# Mutating a nanobody against ribonuclease H

The target is ribonuclease H from Idiomarina loihiensis: MSNSKTVHLYTDGSCLGNPGPGGYGAVLEYGKHHKELSQGYRLTTNNRMEMLATIAGLRELKRSCHVILTTDSQYVKQGVEQWMHRWKQNGWRTSARKAVKNKDLWQQLDEEVNRHKVEWKWIKGHSGHKQNERCDELARDAATREPMLEDEGFGGE

The starting nanobody, numbered sequentially rather than by an antibody scheme: EVQLVESGGGQVETGGSLRLSCQASGSTSGINLMAWFRQRPGKEREFVATIFISDGSTTYGSSVKGRFTISRDNAKSTVYLQMNSLKPEDTAVYYCYAVRYGTGSWGQGTQVTVSS

Every structure and binding outcome here comes from computational prediction, and none has been measured.

## CDR2 beside the target's R42 and M148

Round 1 mutates the nanobody's CDR2 with F52L, and the variant is far inferior to the parent by the score. In the parent, here the starting design, F52 rests against the target's R42 and M148. With leucine, the prediction no longer settles on a reliable complex. Leucine is still hydrophobic, so the loss may lie in the broad, flat ring, which suits the long side chains of arginine and methionine.

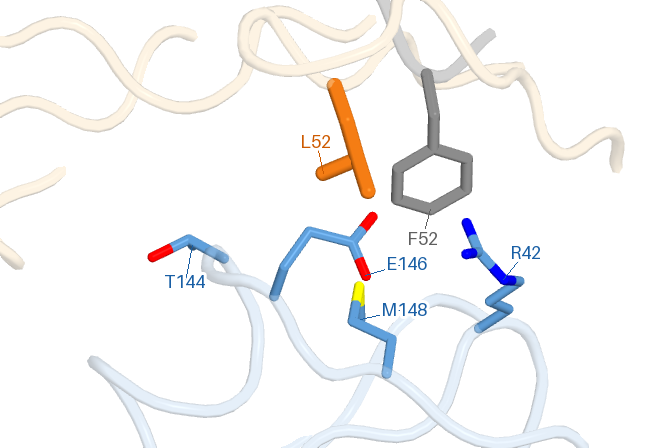
F52L near the target's R42, T144, E146 and M148, with the old side chain in gray, the new one in orange and target residues in blue. Here and below, any dashes link polar atoms that lie close in one sampled model; some don't hold up in repeat predictions, and the text doesn't count them.

Round 2 tries F52T, which the score also judges far inferior. No dependable binding mode emerges. Threonine is short and partly polar, and probably cannot cover the surface that the ring meets on the target's R42 and M148. The parent keeps F52.

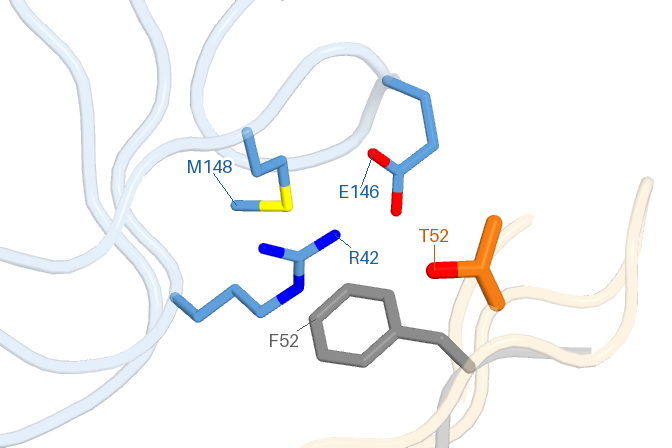
F52T beside the target's R42, E146 and M148.

## CDR1 and CDR3 along the target's L16 and T144

Round 3 combines N32Q+Y97D, and by the score the pair is far inferior. In the parent, N32 of CDR1 hydrogen bonds to the backbone of the target's T144, while Y97 of CDR3 lies against the target's L16. The variant cannot be placed with confidence. Glutamine may overreach the hydrogen bond, and aspartate would put a charge beside a hydrophobic side chain, but the two effects cannot be separated.

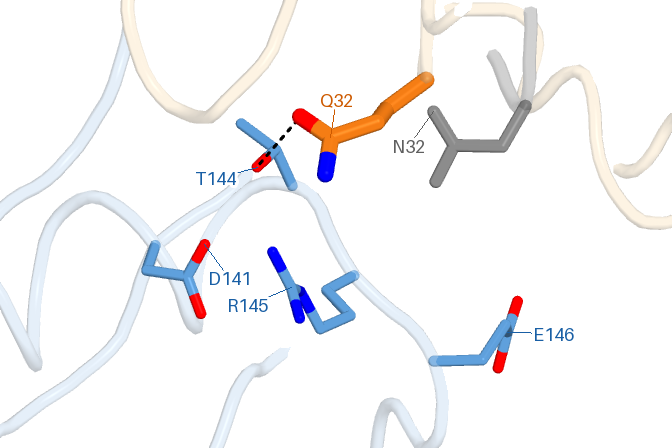
N32Q with the target's D141, T144, R145 and E146.

In round 4, Y97W proves far inferior by the score. Tryptophan preserves the aromatic character that meets the target's L16 in the parent, yet the placement of the nanobody becomes uncertain. Its larger double ring may not fit, or the tyrosine hydroxyl may matter in a way the contacts do not reveal.

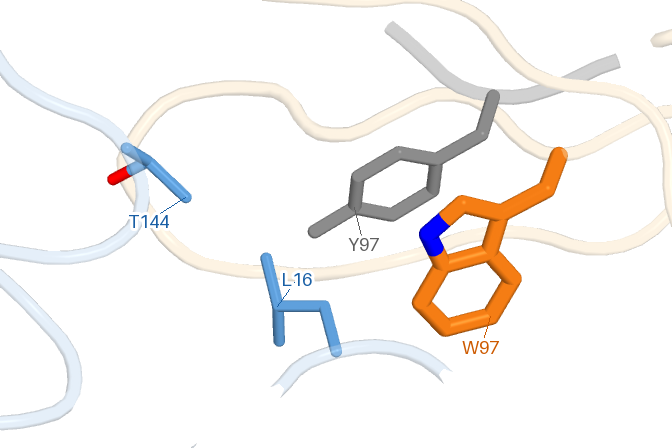
Y97W near the target's L16 and T144.

Round 5 makes V99I in CDR3, and the score marks it inferior. The parent's V99 sits against T144, a helical residue of the target. Isoleucine adds only one carbon, but no trustworthy pose results, which suggests there is little spare room.

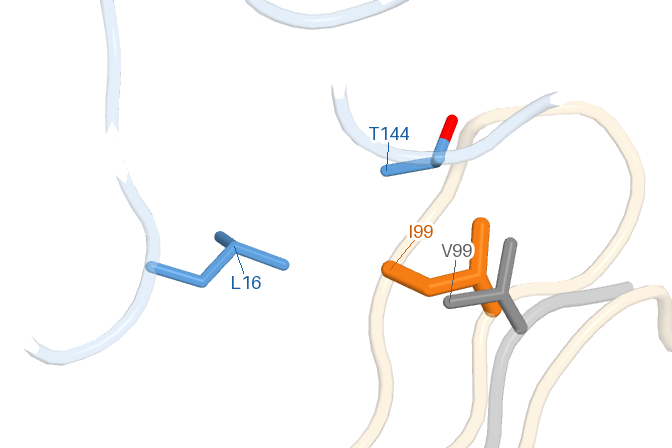
V99I with the target's L16 and T144.

Round 6 tests V99Y, also inferior to the parent by the score. A large ring replaces the small side chain against the target's T144, and again the complex is poorly defined. Both substitutions at 99 add bulk, so crowding is a plausible shared cause. Valine stays.

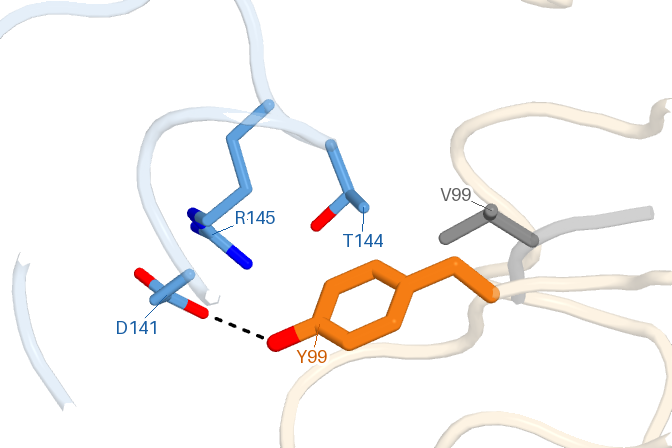
V99Y beside the target's D141, T144 and R145.

Round 7 returns to CDR1 with L33Q, and the result is far inferior by the score. Like V99, the parent's L33 leans on the target's T144, and the variant finds no convincing pose. A polar amide is probably a poor substitute for a nonpolar surface, since it pays to shed water unless a hydrogen bond partner is waiting.

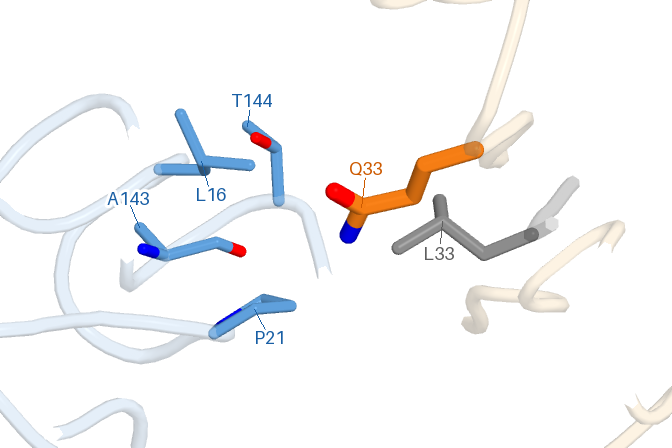
L33Q among the target's L16, P21, A143 and T144.

## CDR2 and CDR1 facing the target's charged residues

Round 8 introduces D55N in CDR2, which is far superior by the score. The parent's D55 forms a salt bridge with the target's R42, but also lies near the target's negative E146. Asparagine has nearly the same shape without the charge. It gives up the salt bridge and only grazes E146, so relief from repulsion seems to outweigh the lost attraction.

Other contacts rearrange as well. The nanobody's F52 gains contact with the target's R145, and its T59 with R42. Meanwhile, on the nanobody, framework residue F47 leaves the target's P19, S54 loses its hydrogen bond to E146, and Y97 comes away from L16. The D55N variant becomes the parent.

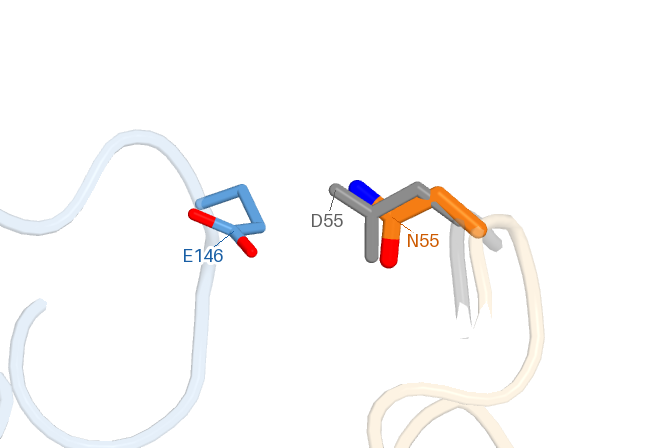
D55N beside the target's E146, with the old binder laid onto the new pose.

Round 9 places N32R in CDR1, and the score finds it superior. Where asparagine offers a hydrogen bond to the backbone of the target's T144, arginine keeps that bond and adds others to the T144 side chain and the D141 backbone. It also forms a salt bridge with D141 and lies along the target's R145. The nanobody's S54 regains its bond to E146.

Arginine's reach and multiple hydrogen bond donors appear to suit this helical stretch, enough to offset the nearby positive charge of R145. N32R is carried forward with D55N.

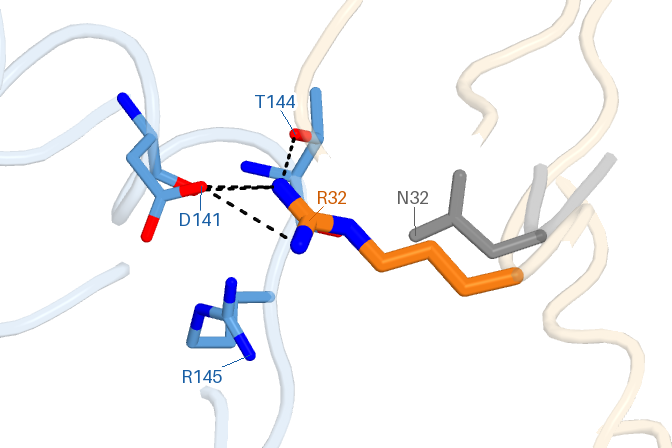
N32R with the target's D141, T144 and R145.

With F52S, round 10 gives a design far inferior by the score. In the current parent, F52 spans the target's T144, R145, E146 and M148. Serine retains contact only with E146, to which it hydrogen bonds, and the nanobody's S54 and S57 lose their bonds to the target's E146 and R42, respectively. One new polar contact apparently cannot replace a ring that covers a wide patch and may steady the rest of CDR2.

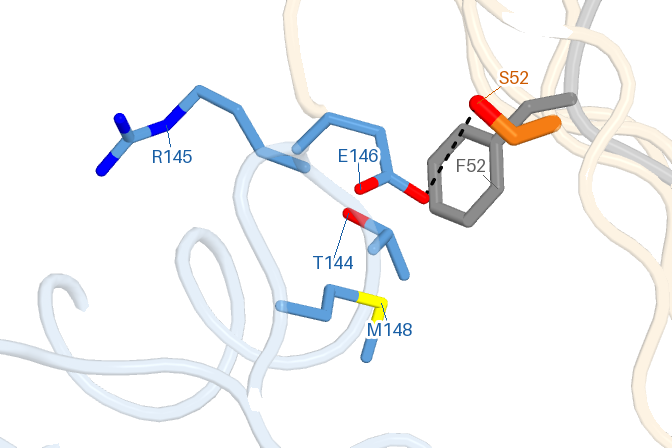
F52S near the target's T144, R145, E146 and M148.

Round 11 makes R32A, which the score rates far inferior. The arginine's network with the target's D141, T144 and R145 disappears, and alanine holds no lasting contact. In CDR2, the hydrogen bond to the target's E146 passes from S54 to S57. This supports the idea that the reach and polar tip of R32 account for its advantage, and the parent retains it.

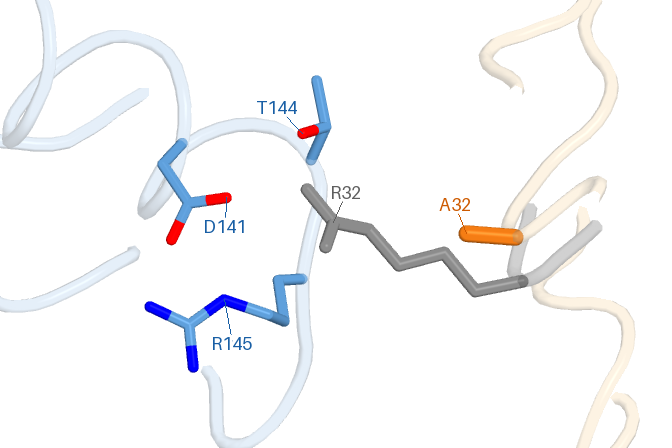
R32A with the target's D141, T144 and R145.

## CDR1 and CDR3 at the target's helix

Round 12 pairs L33F+G102S, and the combination is superior by the score. In CDR1, F33 rests on the target's T144 as leucine does. In CDR3, G102 just brushes the target's D141, and serine brushes both D141 and R145. The nanobody's R32 loses its hydrogen bond to the D141 backbone.

A larger nonpolar face at 33 may fit better, which would agree with the result for glutamine there. However, the contacts change little and neither mutation is tested alone, so neither can take the credit. Both join the parent.

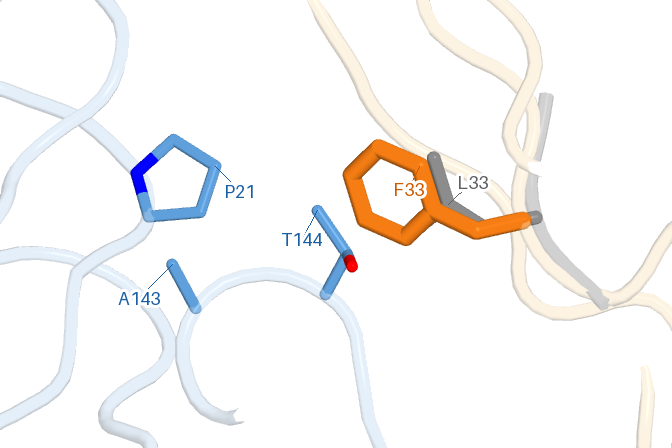
L33F near the target's P21, A143 and T144.

## CDR2 at the target's R42 and E146

Round 13 applies S54R+T59D, far inferior to the parent by the score. The parent's S54 hydrogen bonds to the target's E146, and its T59 lies against the target's R42. Each new charge would seem to complement its neighbor, yet the prediction yields no reliable arrangement. Arginine may be too long for the site, or aspartate may spoil the packing, and the pair does not show which matters. Opposite charges alone do not ensure a predicted gain.

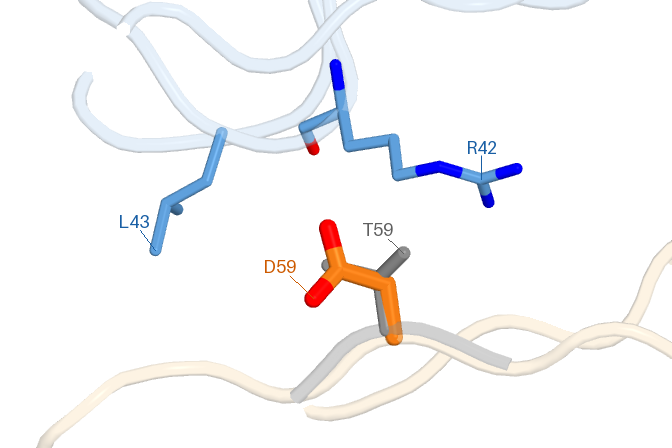
T59D near the target's R42 and L43, with the variant laid onto the earlier design's pose.

## The rim of CDR1 and CDR3

Round 14 tries S29F in CDR1, and the score puts it about level with the parent. Neither serine nor phenylalanine makes sustained contact with the target. The added ring apparently has nothing to pack against, and the mutation is not kept.

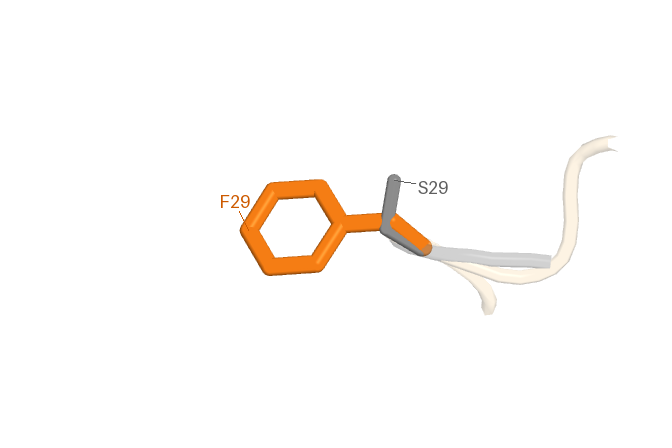
S29F, with no target residue close enough to be drawn.

In round 15, T103S in CDR3 is neither superior nor inferior by the score. Neither side chain engages the target consistently, so removing a methyl group probably leaves the interface undisturbed. The parent keeps threonine.

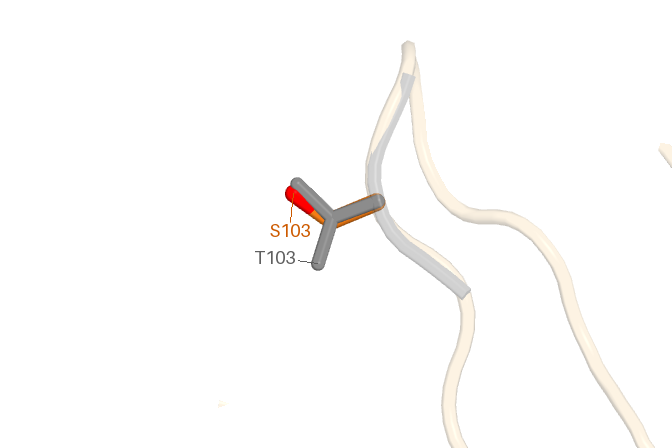
T103S, with no target residue near enough to show.

## Position 52 of CDR2

Round 16 repeats F52L on the current parent, and by the score it is far inferior. The phenylalanine's contacts with the target's T144, R145, E146 and M148 give way to a leucine contact with L43. The nanobody shifts, and its F33 now meets the target's P21. Even with the accumulated mutations, the ring seems necessary to hold the parent's orientation.

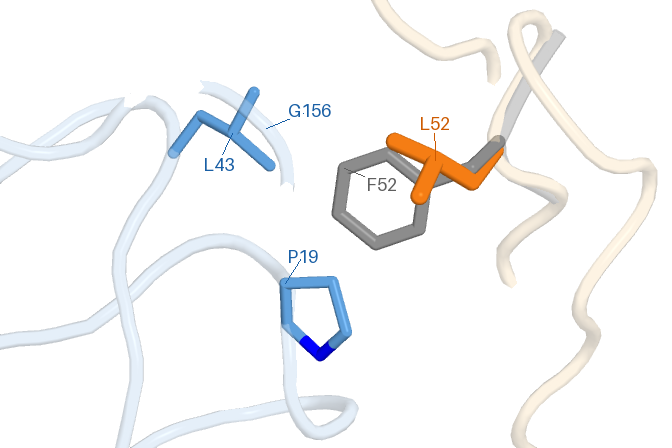
F52L with the target's P19, L43 and G156, the old binder laid onto the new pose.

## What this target wants from a binder

The best design is the parent from round 12, carrying N32R+L33F+D55N+G102S. It is far superior to the start by the score, and its interface is predicted with confidence.

Its sequence is: EVQLVESGGGQVETGGSLRLSCQASGSTSGIRFMAWFRQRPGKEREFVATIFISNGSTTYGSSVKGRFTISRDNAKSTVYLQMNSLKPEDTAVYYCYAVRYSTGSWGQGTQVTVSS

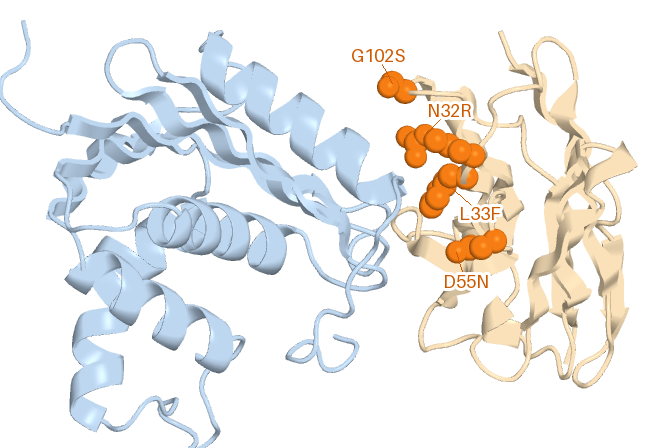
The whole final complex, with the target in pale blue, the nanobody in pale orange and the side chains that differ from the start as orange spheres.

The predictions favor phenylalanine at nanobody position 52, spread across the target's T144, R145, E146 and M148. They favor arginine at 32, where it reaches the target's D141 and hydrogen bonds to T144. Against that same threonine they prefer a compact valine at 99 and a hydrophobic residue at 33, although phenylalanine there is supported only together with S102.

Around the target's R42 and E146, the favored CDR2 side chains are small, polar and neutral. In the final model, S54 and N55 hydrogen bond to E146, S57 bonds to R42, and T59 rests against R42. The framework supplies further packing, with F37 on the target's L16 and G17 and F47 on its G20, P21 and L43, though neither position is mutated.

For predicted binding, avoid a negative charge at 55, smaller nonaromatic residues at 52, alanine at 32, glutamine at 33, extra bulk at 99, tryptophan at 97, and the pairs N32Q+Y97D and S54R+T59D. The mutations tried at 29 and 103, which hold no steady contact with the target, make little predicted difference.